# Changing a minibinder against endoribonuclease YbeY

The target is endoribonuclease YbeY from Verrucomicrobiota.

Target sequence: MPAAKLPSPHVHNHQRKHKLDTRWLKKVAKAALPECLSAAKSADAPLHQLEEIEISLISDEEIARVHGEFLEDPTPTDVITFHHGEILISTDTAESQGSENGNSVADETALYIIHGLMHLGGWDDHEAEEAAEMARIQEGIWKKALGKGS

Starting binder: MSASEEQRAQMRVNRRMFRLYLRLLREAGGEVTAELRAEIAERVREELFDDPEEFDRANAAFARHIDGKQDAKR

The two are predicted to dock like this:
Amino acid sequence: MPAAKLPSPHVHNHQRKHKLDTRWLKKVAKAALPECLSAAKSADAPLHQLEEIEISLISDEEIARVHGEFLEDPTPTDVITFHHGEILISTDTAESQGSENGNSVADETALYIIHGLMHLGGWDDHEAEEAAEMARIQEGIWKKALGKGS
Amino acid sequence: MSASEEQRAQMRVNRRMFRLYLRLLREAGGEVTAELRAEIAERVREELFDDPEEFDRANAAFARHIDGKQDAKR
């Protein structure tokens, strides 16, 4: 039983287009972490080993650069998660996807944070059945965390 | 050093390398050229590693451990 403290999330804003409250997003991440840890696929998942989690809010342009540099695909994407504890989020994608889904940029960004935390918990959305279960769990965590974020 | 301790140590190294790499990439801005990559790699090596062989191993390990889940599905 871990009596250890939770990983410390840090939210860094590196984009200027969207007015996002990084303190609120940090609160959302903190609220979600206990449930993401409980949902982790194994005790060996990165989420159980990490001391810090860096969450960076960036543009489509910057995330495409990172995507191309590290994953050989220079197109924008919504979230990139690295198992050493880095979650990169395009707020441009959060805006467009959020609009389609009926969510504000802030709420969609919060969902992307939790999606990254789930990946750090060992979840993988390549297979349809696992992806559906992951989506259900993260949506539940997200809705609860939004009630506590402000 | 236990296997669990080695994994945590590697994660710390990966995180430090990645954060510095991202910062330098952001400061440069524009197109990622081979010249820019070499400059960033040298800066990372100089700032974080005393041993060039340690840097080479860390850099190769980092490349192998990148995980890029890109989609949030709703």
């Amino acid at each position: 039983m871990p009596a250890a403290k939770l990983p410390s999330p840090h939210v860094h804003n590196h984009q200027r287009k969207h007015k996002l409250d990084t303190r609120w997003l940090k609160k959302v991440a903190k609220a979600a972490l206990p449930e993401c840890l409980s949902a982790a696929k194994s005790a060996d998942a990165p989420l159980h080993q990490l001391e810090e989690i860096e969450i960076s809010l960036i543009s489509d342009e910057e995330i495409a650069r990172v995507h191309g540099e590290f994953l050989e695909d220079p197109t924008p994407t919504d979230v990139i998660t690295f198992h050493h504890g880095e979650i990169l989020i395009s707020t441009d994608t959060a805006e467009s996807q959020g609009s389609e889904n009926g969510n504000s940029v802030a709420d969609e960004t919060a969902l992307y944070i939790i999606h990254g935390l789930m990946h750090l918990g060992g979840w993988d959305d390549h297979e349809a059945e696992e992806a559906a279960e992951m989506a259900r769990i993260q949506e539940g965590i997200w809705k609860k965390a939004l009630g506590k974020g402000s | 050093m236990s296997a669990s301790e080695e994994q945590r140590a590697q994660m710390r190294v990966n995180r430090r390398m990645f954060r510095l790499y991202l910062r330098l990439l952001r400061e440069a801005g524009g197109e990622v050229t081979a010249e820019l990559r070499a400059e960033i790699a040298e800066r990372v090596r100089e700032e974080l590693f005393d041993d060039p062989e340690e840097f080479d191993r860390a850099n190769a390990a980092f490349a192998r451990h990148i995980d890029g889940k890109q989609d949030a599905k709703r």

Every structure and binding outcome here is computed, not measured.

## R8S/L25K

Suppose we introduce R8S/L25K: what happens to binding? Predicted binding drops sharply. In the starting binder, R8 only grazes target Q49, and L25 grazes target R65. Lysine might be repelled by that arginine, but the variant cannot be placed reliably, and neither change can be blamed alone.

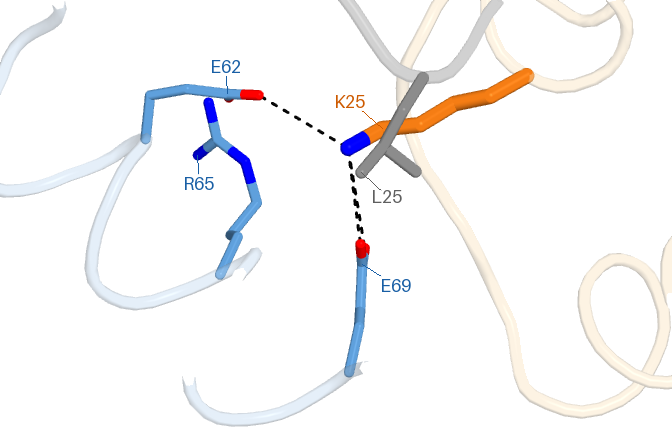
L25K near target E62, R65 and E69, with the old side chain gray, the new one orange and target residues blue. Each close-up shows one of several predicted models, with close polar atoms joined by dashes; the text goes by what most predictions agree on, which may be fewer bonds.

## R15K/I66R

Is R15K/I66R a gain, a loss or a wash? A predicted wash, so the parent sequence stays. Binder K15 keeps arginine's salt bridge to target E54 and adds one to E52. Binder R66 still lies against target F70 but loses isoleucine's contact with F82. Conserved charge at 15 and a long carbon stem at 66 may explain the tolerance.

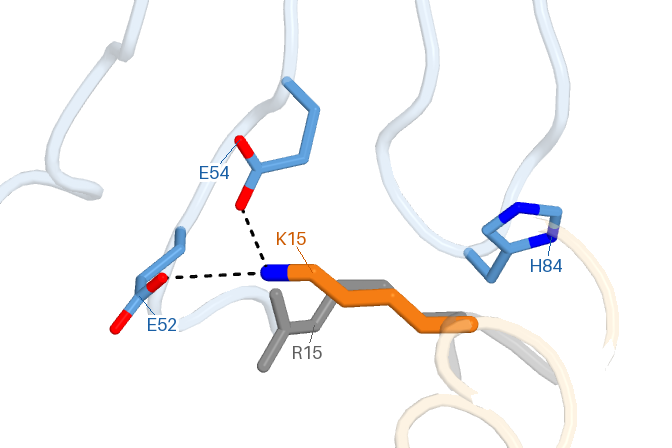
R15K with target E52, E54 and H84.

## K73S

Does K73S improve recognition of the target? Yes, predicted recognition improves greatly, and this becomes the parent sequence. The binder's loop lysine has no stable partner, whereas serine hydrogen-bonds to target N101 and E108, perhaps because a small polar group fits there. The binder shifts: its Q7 and R15 bond to the backbone of target D44 and H84, while its salt bridges to target E51 and E54 disappear.

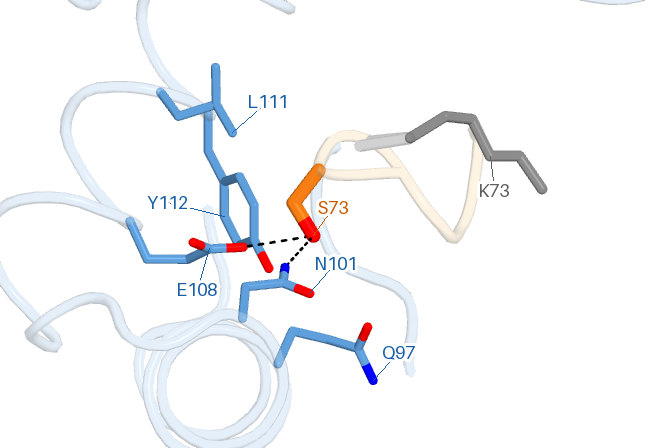
K73S with target Q97, N101 and E108.

## K69R

K69R makes a better binder than the parent sequence: agree or disagree? Disagree; it is predicted to bind far worse. K69, on the binder's strand, hydrogen-bonds to target T77 through its own backbone and also bonds to the backbone of target D125. Arginine loses both links in a shifted pose, suggesting that positive charge alone is insufficient.

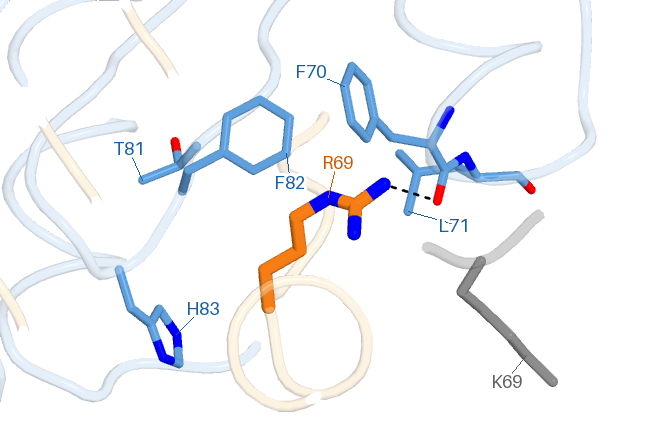
K69R near target L71, T81, F82 and H83, with the old binder laid onto the new pose.

## R37T

True or false: R37T binds less tightly than the parent sequence? True, and the predicted loss is large. From the binder's second helix, R37 bonds to the backbone of target E69 and forms a salt bridge with E72. Threonine, short and uncharged, merely brushes target E69 as the binder shifts, and probably lacks the reach to bond there.

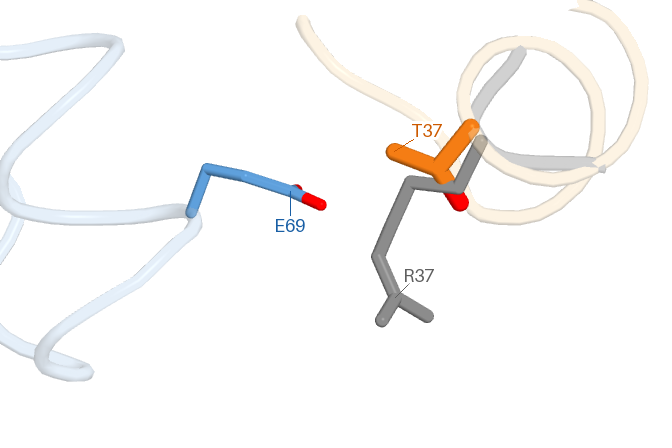
R37T near target E69, with the old binder laid onto the new pose.

## Q70Y

Where does Q70Y stand relative to the parent sequence? Far behind in predicted binding. The binder's loop glutamine hydrogen-bonds to the backbone of target P76 and, through its own backbone, to T77. Tyrosine only skims target D78, V79 and H115 in an altered pose. Its rigid ring may not fit the original loop arrangement.

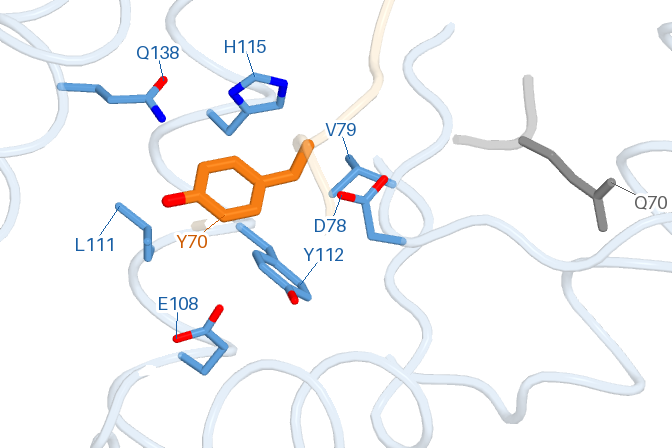
Q70Y near target D78, V79 and H115, with the old binder laid onto the new pose.

## K69Y/Q70L

What happens to binding with K69Y/Q70L? It is predicted to fall steeply. Binder Y69 settles against target F70, L71, F82 and H83, and binder L70 against H83 and H119. Both positions lose their backbone bonds to target T77 as the pose moves, and the new packing apparently cannot compensate.

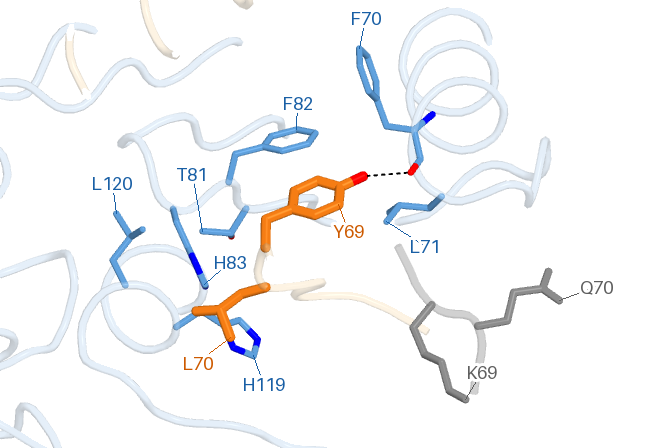
K69Y/Q70L near target F70, F82, H83 and H119, with the old binder laid onto the new pose.

## D67Q

A quick check on D67Q: gain, loss or wash? A large predicted loss. D67, on the binder's strand, pairs backbone to backbone with target T81, hydrogen-bonds to H83 and rests against H119. Removing its charge near target D124 might seem helpful, yet the binder shifts and glutamine holds no lasting contact.

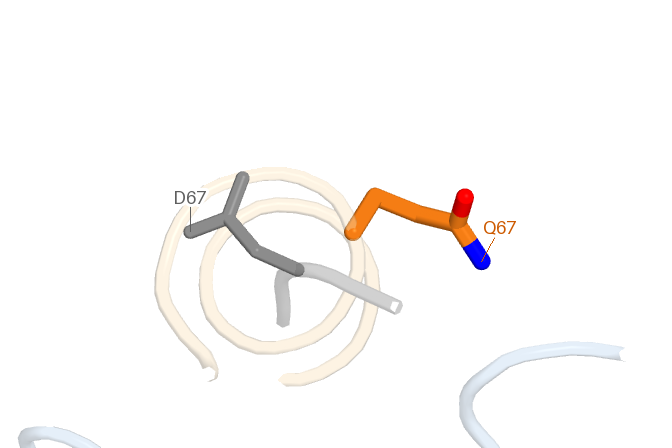
D67Q, with the old binder laid onto the new pose and no target residue close enough to draw.

## R26H/S73F

Does R26H/S73F improve recognition? No, modelled recognition is far worse. Binder H26 gives up arginine's salt bridge to target E62. Binder F73, lacking serine's hydroxyl, loses the bonds to target N101 and E108 and lies against H119 in a shifted pose. Either loss could be responsible.

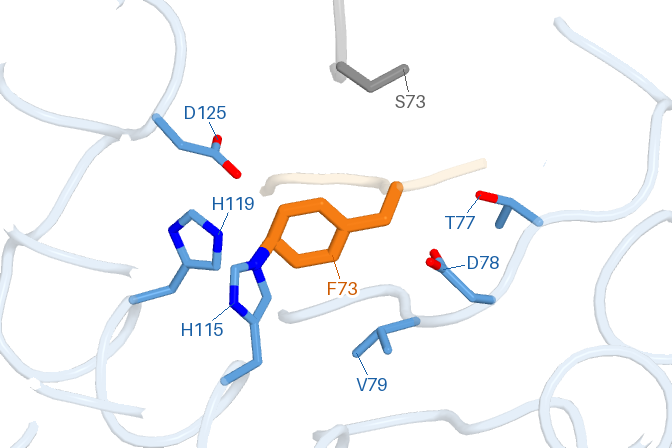
S73F near target H115 and H119, with the old binder laid onto the new pose.

## G29P/S73K

G29P/S73K beats the parent sequence: agree or disagree? Disagree; it is predicted to bind worse. The binder's loop residue G29 bonds through its backbone to target R65, which the more constrained proline scarcely reaches. Restoring binder K73 trades serine's bonds for contacts with target T77 and H115. That reversal could explain the decline, leaving proline's share unknown.

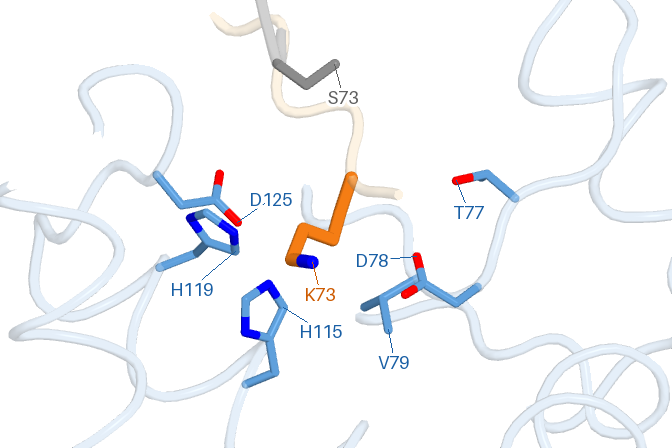
S73K near target T77 and H115, with the old binder laid onto the new pose.

## N14L

True or false: N14L loosens binding? True, predicted binding is weaker. Both side chains, on the binder's first helix, lie against target H84, so the local contacts do not explain it. Elsewhere the pose shifts, separating binder M11 from target P46.

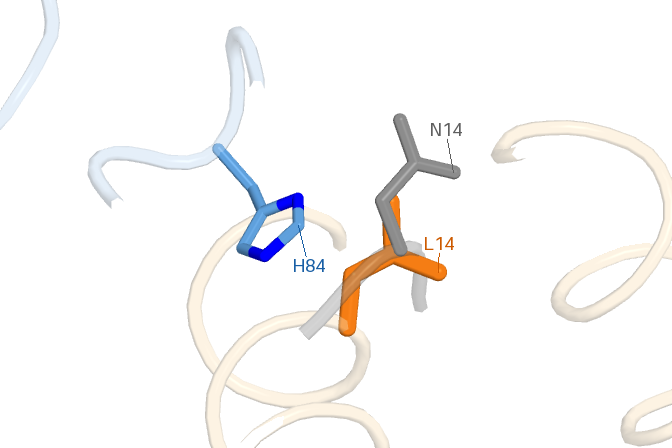
N14L with target H84.

## L25E

Where does L25E stand against the parent sequence? Far behind, by prediction. Binder L25 nestles against the target helix at R65, V66 and E69 and makes a backbone bond to R65. Glutamate loses these contacts and puts negative charge beside target E69, so lost packing and repulsion probably both contribute.

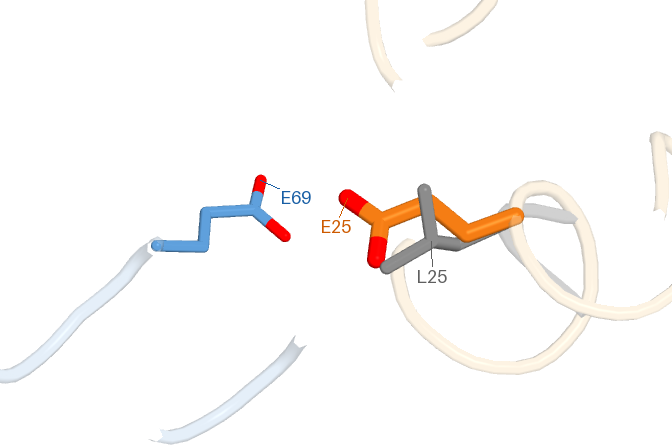
L25E near target E69, with the old binder laid onto the new pose.

## M11V

If we introduce M11V, what happens to binding? Computed binding decreases greatly. Methionine reaches from the binder's first helix to target P46, Q49, L50 and H84, while valine retains only H84. A short, branched side chain seems unable to span this patch.

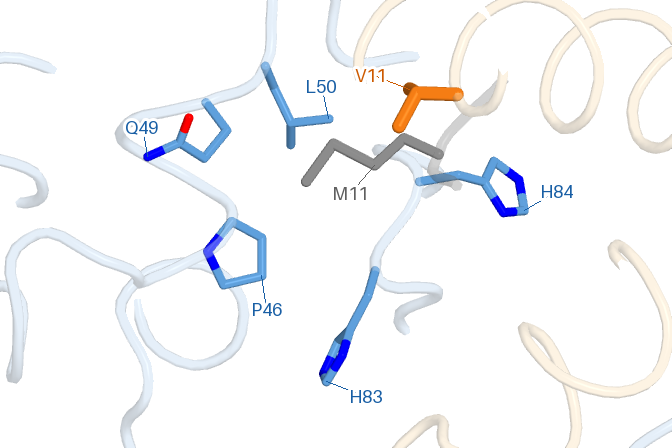
M11V with target P46, Q49, L50 and H84.

## F18D

Gain, loss or wash for F18D? A large predicted loss. The ring of binder F18 sits against target F70, F82, H84 and E86. Aspartate would bring charge into this largely aromatic patch, beside a glutamate. That is a plausible cause, though the variant yields no dependable pose to inspect.

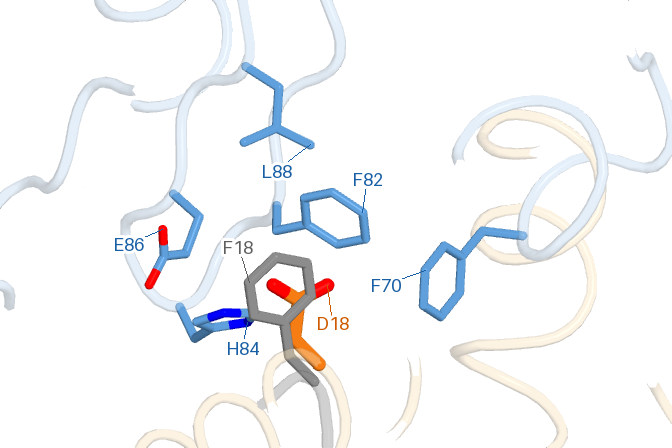
F18D near target F70, F82, H84 and E86, with the variant laid onto the earlier design's pose.

## Q7Y/R37N

Does Q7Y/R37N improve recognition? No, predicted recognition is about unchanged, and the parent sequence stays. As the pose shifts, binder Y7 keeps contact with target Q49 but loses the bond to D44. Binder N37 loses the salt bridge to target E72 yet hydrogen-bonds to E69, which threonine does not. That bond may suffice, or the tyrosine may offset a loss.

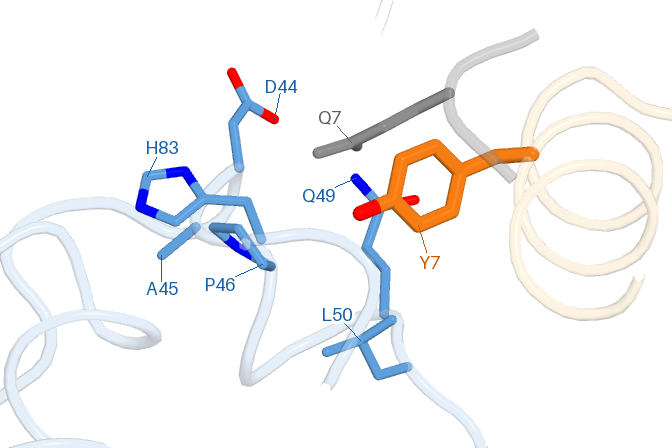
Q7Y with target D44, P46 and Q49.

## D67Y/D71R

D67Y/D71R binds better than the parent sequence: agree or disagree? Agree, predicted binding improves, and both changes are kept. Unlike glutamine, binder Y67 preserves the backbone pairing with target T81. It also lies against target H119 and D125, hydrogen-bonds to D125 and brings no negative charge near D124. Binder R71 loses aspartate's backbone bond to target D78 and finds no regular partner. The contacts point toward tyrosine, but neither change is tested alone.

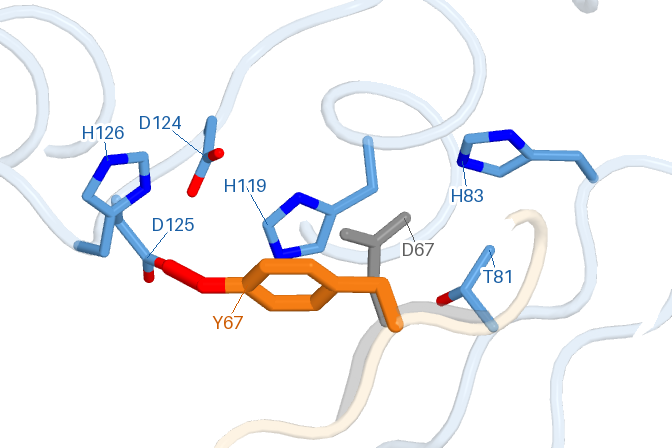
D67Y with target T81, H119, D124 and D125.

## What this target wants from a binder

The best design carries D67Y/D71R/K73S and is predicted, with a confident interface, to bind far better than the start.

Final sequence: MSASEEQRAQMRVNRRMFRLYLRLLREAGGEVTAELRAEIAERVREELFDDPEEFDRANAAFARHIYGKQRASR

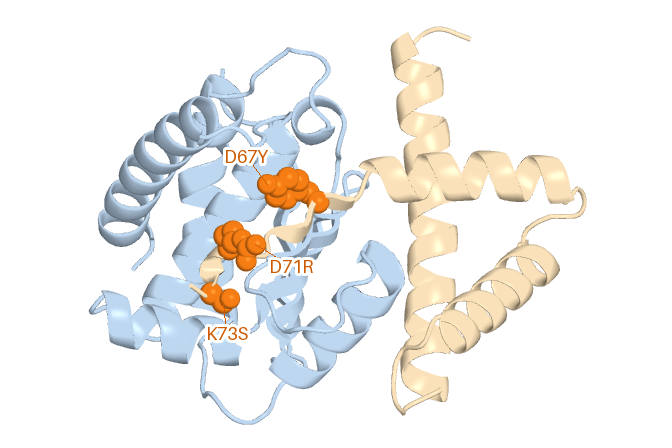
The final complex, with the target pale blue, the binder pale orange and the D67Y/D71R/K73S side chains as orange spheres.

On the binder's first helix, the predictions favor nonpolar side chains: long M11 against target P46 and L50, aromatic F18 against target F82 and H84, and L25 against target V66. At binder position 14 they prefer asparagine to leucine. Binder R26 and R37 pair with target E62 and E72, although asparagine at 37 is tolerated alongside Q7Y.

Near the binder's C-terminus, they favor a strand whose backbone bonds to target T81 and T77. That goes with tyrosine at binder position 67 (tested with R71) or aspartate, followed by K69 and Q70. Small, polar S73 is the only gain traced to a single change, although its hydrogen bonds are not among the final model's contacts.

The predictions argue against acidic residues at binder positions 18 and 25, valine at 11, threonine at 37, glutamine at 67 and bulkier side chains at 69 and 70. Extra salt bridges are no guarantee either, since those to target E51 and E54 often return in shifted poses with weaker predicted binding.